A tryptophan on a helix of the target, flanked by a leucine and an arginine, marks the binding site on this DUF402 domain-containing protein from Nocardioides.

Target sequence: MTPDADSFRALARSSPWRWRTVHLRARSSGWADVEAYVRRPDGLATRVGDQVRVETFPYDAELRRQRPVLRPDGLVAERPLRWWLVDDPIWRDYYWVAMLDPEELSHDVAIDRLREEELDGRPVWRADLTPQPGYEARCGGGCCELLFSEVSWRSEGNSRPLPQGTVFASHYDVALDVESGIVVRSLPVGAETPWLEVDVLEVDGPPPGWAQFEA

Starting minibinder, 90 residues: SPELDALIEKQFKNLYIFLRQFIVRTESEEKKKLAKDIIKQMKKLKTVAQINKFLKSDSVKNIIRIMLEEDPSLAKRKKMQELIKFVFGN

The predicted pose of the binder on its target:
């Protein structure tokens, strides 16, 4: 089955309701290589080289009980009011949160060359994404949007001069993991950064031995 | 009015975003806890009227001042300027 743009946008809205835990490895122009186990709503374990960190985060159970409006195919048509108060456990910056829950890709983004692919044995939906006027990154910093662009710079902080040497991508080559809705590729075209590559190792599986949370 | 309700909701969301970034970036455990306590309060608010009252409270004014003191460049951010105008202005 070939996905359409509405389905891609719906998948980008769906991550919070598609998994409870994920084990992944991530690489980005802005991060050290990291292996992580994320446990919704509150747990994050990361391994960077030999260093392991395990953290828990406060959450609000009532907010997390809110239900989305679903499409017939089970993908999200509309998120609950104020779901933006519900963040995944954060590592480093909001780019991490946007990777895990890429709602910003669901609106005011042109989607071209959408296709099904397989990355490391996992189904993905992959497309060329171009932010349009109205695109809003999850947070207002120039280091935190998935689709860093002239459009996003204008919408988030247009009172600042452009950083010297800024080269904006013309678009991004983006892949969403179909099972989880997580961004597994975000690759700028025409610019060197920001880039993101994620290997999803397991969805809803047990933590690896190094990722032990207190009971 | 729908226009005022939308403005209140926008500023509520902007405050949340700044607080989350502040928590990640600050090296002060005291300031981090203060910001986390503000977020905890935000998550309990249900109505636009409660949100409006909260946004104009001394607690919100105080945390905005703390964030600006730690990172003065925030004063140049359009969303921060709008939040300040709403919270401190008429």
């Amino acid at each position: 089955m070939t996905p359409d743009a509405d389905s891609f946008r719906a998948l980008a809205r769906s991550s919070p309701w598609r998994w409870r835990t994920v084990h992944l490895r991530a690489r980005s122009s802005g991060w050290a290589d990291v292996e992580a186990y994320v446990r919704r709503p509150d747990g994050l374990a990361t391994r960077v080289g030999d260093q392991v960190r395990v953290e828990t985060f406060p959450y609000d159970a009532e907010l997390r009980r809110q239900r989305p409006v679903l499409r017939p195919d089970g993908l999200v048509a509309e998120r609950p009011l104020r779901w933006w108060l519900v963040d995944d456990p954060i590592w480093r910056d909001y780019y991490w949160v946007a990777m895990l829950d890429p709602e910003e890709l669901s609106h005011d983004v042109a989607i071209d060359r959408l296709r099904e692919e397989e990355l490391d044995g996992r189904p993905v939906w992959r497309a060329d994404l171009t932010p349009q006027p109205g695109y809003e990154a999850r947070c207002g910093g120039g280091c935190c949007e998935l689709l860093f662009s002239e459009v996003s710079w204008r919408s988030e902080g247009n009172s600042r001069p452009l950083p010297q040497g800024t080269v904006f991508a013309s678009h991004y080559d983006v892949a969403l993991d179909v099972e989880s809705g997580i961004v597994v590729r975000s690759l700028p075209v025409g610019a060197e950064t920001p880039w993101l590559e994620v290997d999803v190792l397991e969805v809803d599986g047990p933590p690896p031995g190094w990722a032990q949370f207190e009971a | 009015s729908p226009e005022l309700d939308a403005l209140i909701e926008k500023q509520f969301k902007n405050l949340y975003i700044f607080l989350r970034q502040f928590i990640v970036r600050t090296e002060s455990e005291e300031k981090k806890k203060l910001a986390k306590d503000i977020i905890k309060q935000m998550k309990k608010l249900k109505t636009v009227a409660q949100i409006n009252k909260f946004l104009k409270s001394d607690s919100v004014k105080n945390i905005i001042r703390i964030m600006l003191e730690e990172d003065p460049s925030l004063a140049k951010r359009k969303k921060m300027q709008e939040l300040i105008k709403f919270v401190f202005g008429n």

All structures and binding outcomes here are predictions from modelled interfaces, not measurements. Each variant edits the binder and is compared with the reference, the best design so far.

## Variant 1

In p.Glu9Gln/p.Tyr16Gly, both edits fall on helix 1. Glu9 forms a salt bridge with target Arg82, while Tyr16 lies against target Trp84, Leu85 and Asp87, hydrogen bonding to Asp87 and the Leu85 backbone. The predicted consequence is much worse binding.

Gln9 has no lasting partner, and Gly16 only grazes Trp84. Losing the ring probably leaves a gap, though the broken salt bridge may also matter.

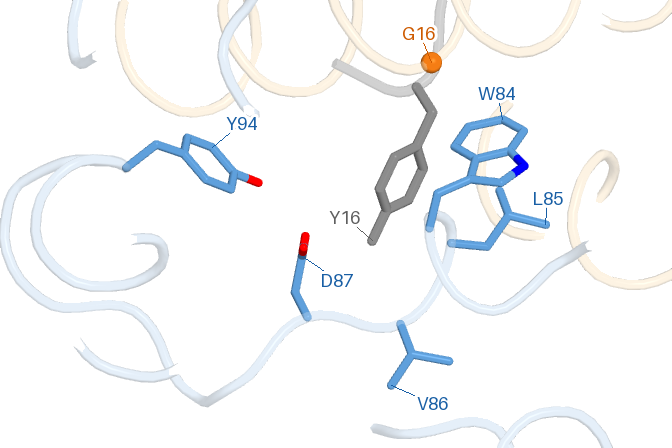
Binder p.Tyr16Gly, old side chain gray and new orange, with target residues including Trp84, Leu85 and Asp87 in blue. In every panel, a dashed line is a polar contact in that particular model; only those that persist from model to model count as bonds in the text.

## Variant 2

The pair p.Tyr16Asn/p.Val24Pro replaces the same tyrosine and a helix 1 valine resting on target Ile90 and Arg92. If the binder takes these edits, the complex is expected to form far less readily.

Asn16 reaches only target Trp84, while Pro24 keeps the valine's partners. Reduced packing, a helix strained by proline, or both could be responsible.

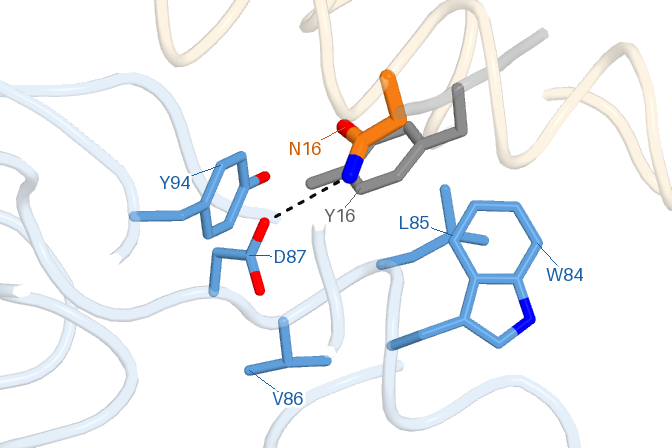
Binder p.Tyr16Asn beside target Trp84, Leu85 and Asp87.

## Variant 3

The edit p.Ile17Val shortens a helix 1 residue touching target Cys139. Should it be made, predicted recognition continues about unaltered.

Val17 still meets Cys139, so the extra carbon seems dispensable. The starting design remains the reference.

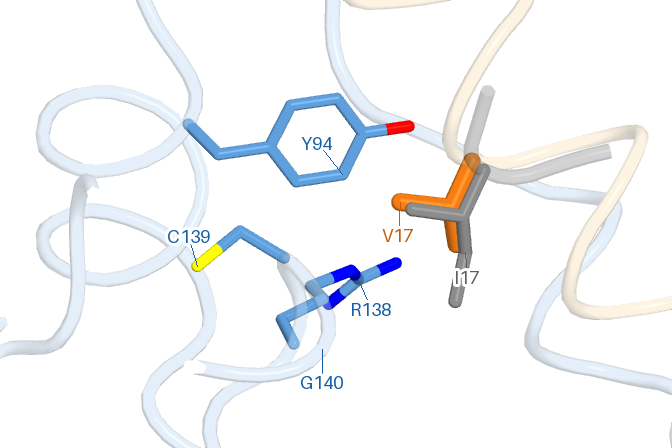
Binder p.Ile17Val near target Tyr94 and Cys139.

## Variant 4

In p.Gln21Met/p.Lys40Arg, the helix 1 glutamine touches target Tyr94, and the helix 2 lysine has no stable contact. Computed verdict: a gain, and this becomes the reference.

Met21 covers target Asp93 and Tyr94, Arg40 reaches target Pro58, and binder Arg20 adds a hydrogen bond to Tyr94. Methionine plausibly suits the aromatic surface, and arginine offers the proline a broad face, but their contributions cannot be separated.

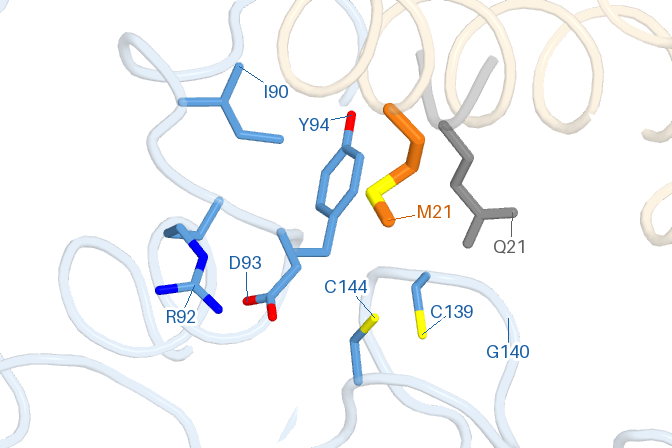
Binder p.Gln21Met beside target Asp93 and Tyr94.

## Variant 5

The pair p.Glu9Asp/p.Tyr16Phe trims two helix 1 residues. Glu9 pairs with target Arg82; Tyr16 contacts target Trp84, Leu85 and Asp87 and hydrogen bonds to the Leu85 backbone. Together the edits make predicted binding stronger, and both carry forward.

Asp9 retains the salt bridge, and Phe16 keeps the packing without the hydrogen bond. The ring apparently matters more than its hydroxyl, though the contacts do not explain the gain.

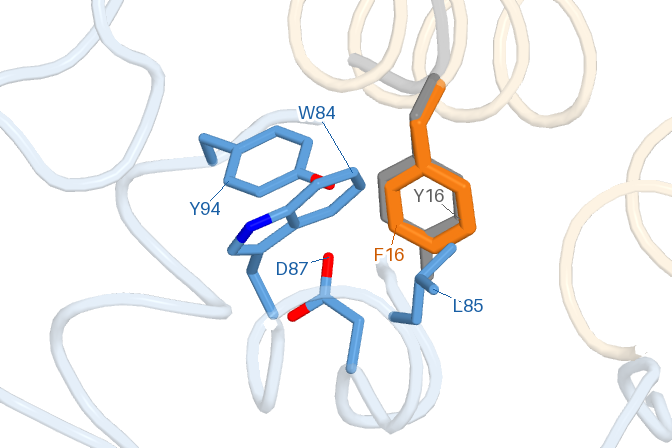
Binder p.Tyr16Phe with target Trp84, Leu85 and Asp87.

## Variant 6

With p.Asp9Glu/p.Arg40Ala, glutamate returns opposite target Arg82, and alanine replaces the helix 2 arginine lying on target Pro58. The modelled consequence is that binding worsens.

Glu9 keeps the salt bridge, but Ala40 loses touch with the target, and binder Arg20 loses its hydrogen bond to the target Asp88 backbone. The uncovered proline is a plausible cause, although neither edit is tested alone.

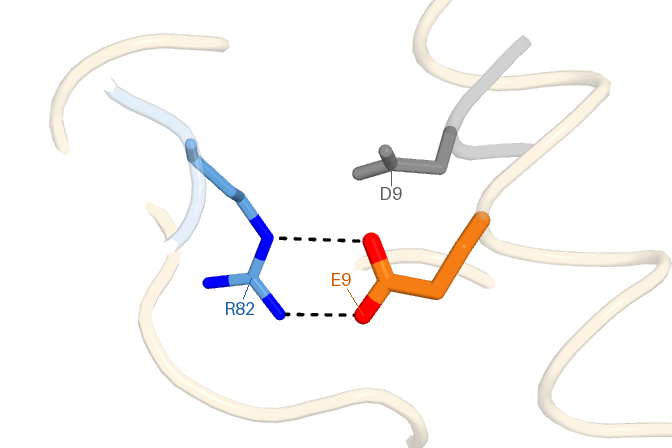
Binder p.Asp9Glu opposite target Arg82.

## Variant 7

The pair p.Lys46Trp/p.Ile51Ala alters a loop lysine paired with target Glu62 and a helix 3 isoleucine against target Arg82. If both change, the complex is predicted to form much less readily.

Trp46 leans on target Leu63 and Arg82, Ala51 makes no lasting contact, and binder Phe12 parts from Arg82. The added bulk seemingly cannot replace the salt bridge and the original packing.

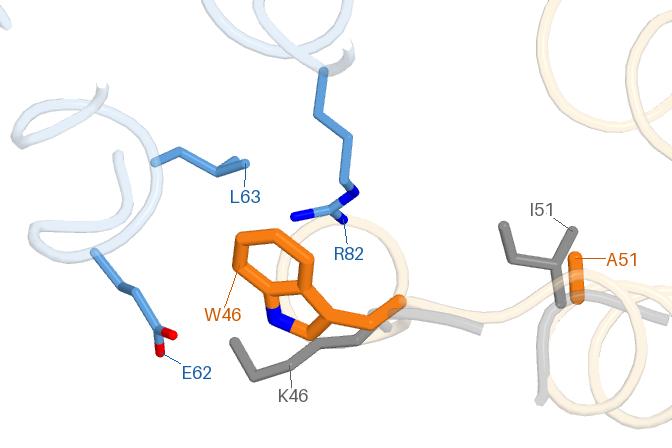
Binder p.Lys46Trp/p.Ile51Ala with target Glu62, Leu63 and Arg82.

## Variant 8

The edit p.Lys43Glu reverses a charge on helix 2. Lys43 sits among target Pro58, Tyr59, Asp60 and Leu63 and hydrogen bonds to the target Leu85 backbone. Should it be made, recognition is expected to deteriorate sharply.

Glu43 touches only Asp60 and Leu63. Its carboxylate probably repels Asp60, and it cannot donate the backbone hydrogen bond.

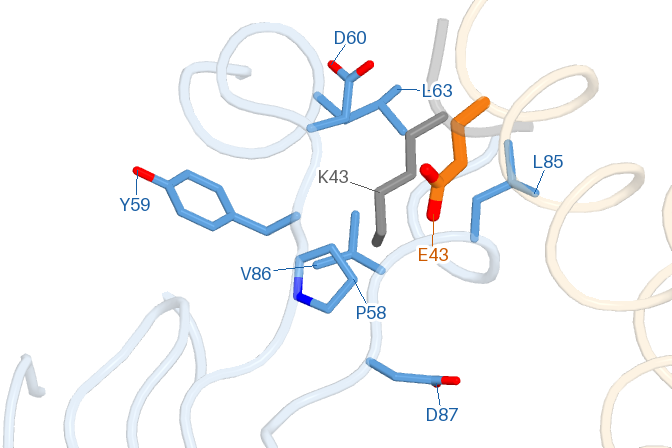
Binder p.Lys43Glu among target Pro58, Asp60, Leu63 and Leu85.

## Variant 9

In p.Phe12Ile/p.Lys32Gly, the helix 1 phenylalanine spans target Arg82, Trp84 and Leu85, while the helix 2 lysine just brushes target Glu55. Computed verdict: a large loss.

Ile12 retains only Trp84, Gly32 has no partner, and binder Asp9 loses its salt bridge to Arg82. A branched side chain probably covers this patch less well than a ring, and glycine may also loosen helix 2.

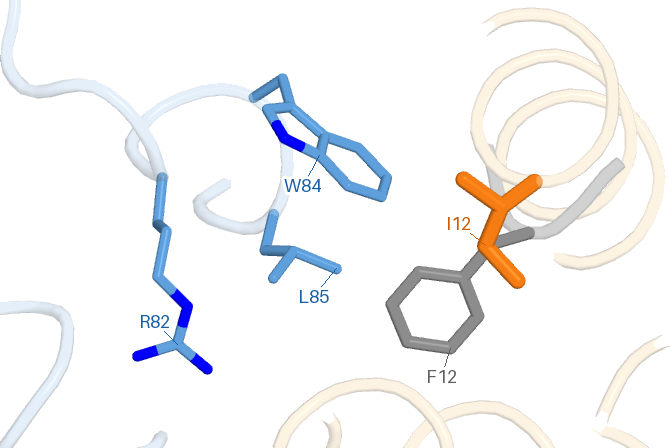
Binder p.Phe12Ile beside target Arg82, Trp84 and Leu85.

## Variant 10

The edit p.Lys43Gln neutralizes the helix 2 residue that contacts target Pro58, Tyr59, Asp60, Leu63 and the Leu85 backbone. It makes modelled binding stronger and gives the new reference.

Gln43 preserves the packing and hydrogen bonds to the backbones of both Pro58 and Leu85. This bridging by the amide likely explains the gain, which comes even though binder Arg20 loses its salt bridge to target Asp87.

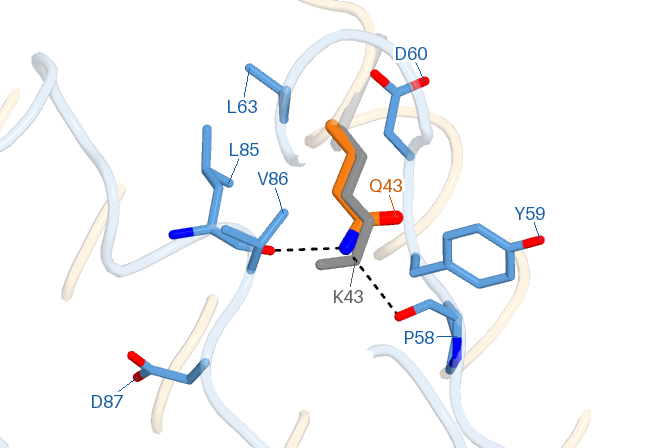
Binder p.Lys43Gln among target Pro58, Tyr59, Asp60 and Leu85.

## Variant 11

The edit p.Phe12Tyr adds a hydroxyl to the helix 1 ring lying across target Arg82, Trp84 and Leu85. The predicted consequence is that binding roughly holds.

Tyr12 keeps Trp84 and Leu85 but not Arg82, suggesting that either ring serves the hydrophobic patch. The reference retains Phe12.

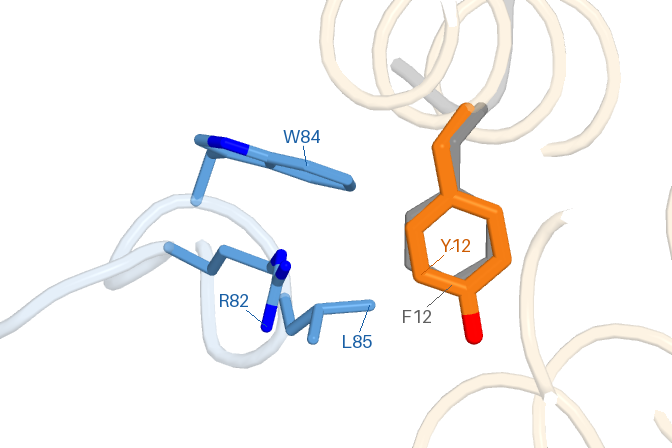
Binder p.Phe12Tyr with target Arg82, Trp84 and Leu85.

## Variant 12

The pair p.Phe16Leu/p.Lys44Glu replaces a helix 1 ring on target Trp84 and Leu85 and a helix 2 lysine paired with target Asp60. If the binder undergoes both, the modelled complex forms far less readily.

The binder shifts on the target. Leu16 keeps both neighbours, but Glu44 scarcely reaches Asp60. Turning a salt bridge into like charges is a likely cost, and losing the ring may add to it.

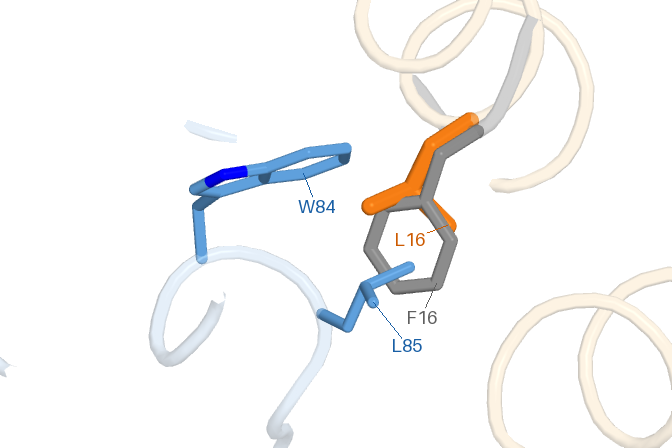
Binder p.Phe16Leu near target Trp84 and Leu85, with the old binder laid onto the new pose.

## Variant 13

The pair p.Arg20Ile/p.Gln43Asn shortens two side chains. On helix 1, Arg20 contacts target Asp87, Ile90 and Tyr94, hydrogen bonding to Tyr94 and the target Asp88 backbone; Gln43 bridges the target Pro58 and Leu85 backbones. Should both change, predicted recognition deteriorates greatly.

Ile20 still meets Ile90 and Tyr94, Asn43 touches only target Asp60, and those hydrogen bonds all vanish. Binder Phe12 and Phe16 also leave target Trp84. Isoleucine's side chain has no donor and asparagine is probably too short, so either could be responsible.

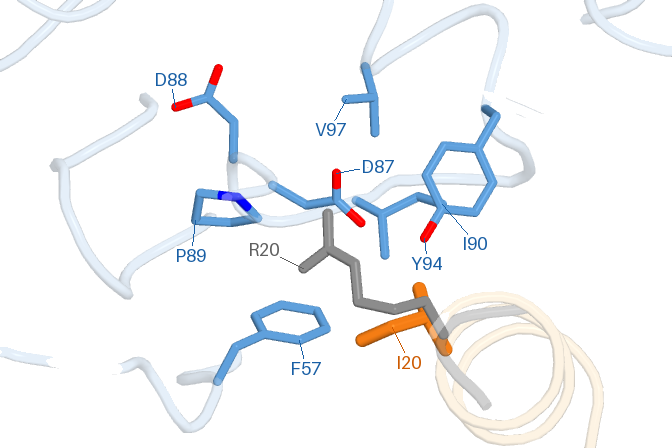
Binder p.Arg20Ile among target Asp87, Asp88, Ile90 and Tyr94.

## Variant 14

In p.Asn14Val/p.Arg77Pro, the helix 1 asparagine has no regular partner, while the loop arginine pairs with target Glu156 close to target Arg160. Computed verdict: about neutral, so the reference stands.

Val14 stays out of the interface, and Pro77 skims target Ser159. Relief of repulsion from Arg160 may offset the lost salt bridge.

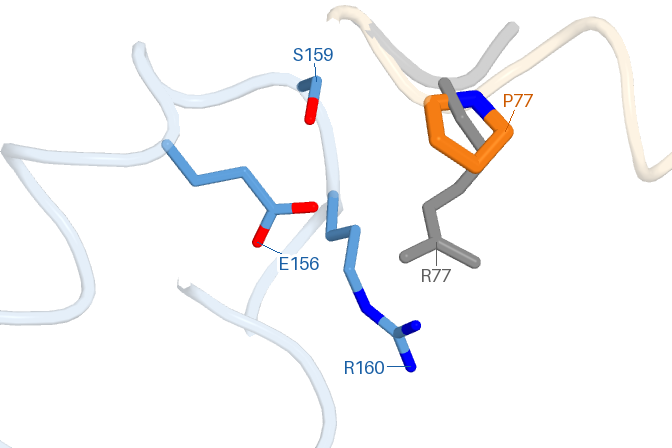
Binder p.Arg77Pro near target Glu156, Ser159 and Arg160.

## Variant 15

The pair p.Asp9Glu/p.Lys79Arg conserves both charges. Asp9 pairs with target Arg82; Lys79, on helix 6, pairs with target Glu136 and rests on target Gly140, hydrogen bonding to its backbone. The edits make predicted binding little different and are not kept.

Glu9 and Arg79 reproduce these contacts, so charge seems to matter more than length. This points tentatively to the edits at binder positions 16 and 40 as the causes in variants 5 and 6.

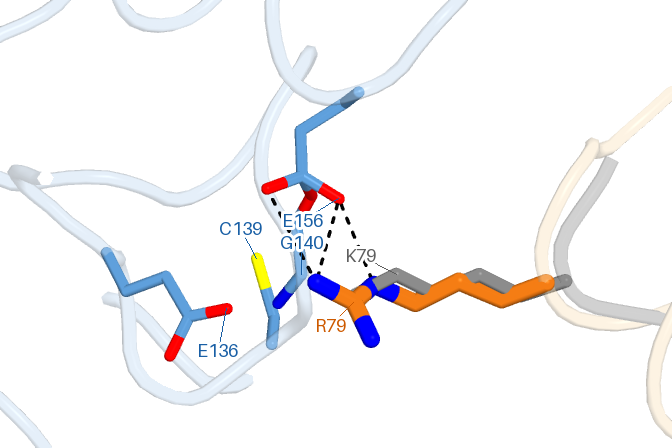
Binder p.Lys79Arg beside target Glu136 and Gly140.

## The resulting design

The best design is variant 10, carrying p.Glu9Asp/p.Tyr16Phe/p.Gln21Met/p.Lys40Arg/p.Lys43Gln. It is predicted to bind far better than the start, and its interface is modelled with confidence.

Final sequence: SPELDALIDKQFKNLFIFLRMFIVRTESEEKKKLAKDIIRQMQKLKTVAQINKFLKSDSVKNIIRIMLEEDPSLAKRKKMQELIKFVFGN

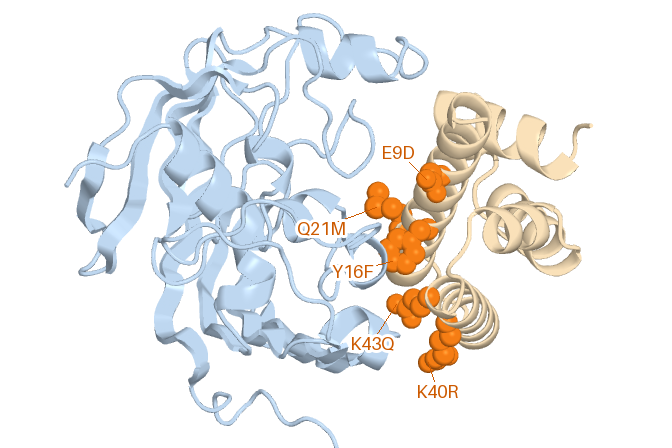
The whole final complex, target pale blue and binder pale orange, with side chains that differ from the start as orange spheres.

On binder helix 1, the predictions favor aromatic rings over target Trp84 and Leu85: phenylalanine or tyrosine at 12, and probably phenylalanine at 16. Around them they favor either acid at 9 facing target Arg82, a hydrogen-bonding arginine at 20, and methionine at 21 against target Tyr94.

On helix 2, the clearest preference is glutamine at 43, long enough to bridge the target Pro58 and Leu85 backbones. Arginine at 40 appears useful over Pro58, as do lysines at 44 and loop position 46 facing target Asp60 and Glu62.

The predictions disfavor acids near target Asp60, small or nonaromatic residues at binder positions 12 and 16, and shortened side chains at 20 and 43. Apart from the acid at 43, these warnings rest on paired edits and are less certain for any single position.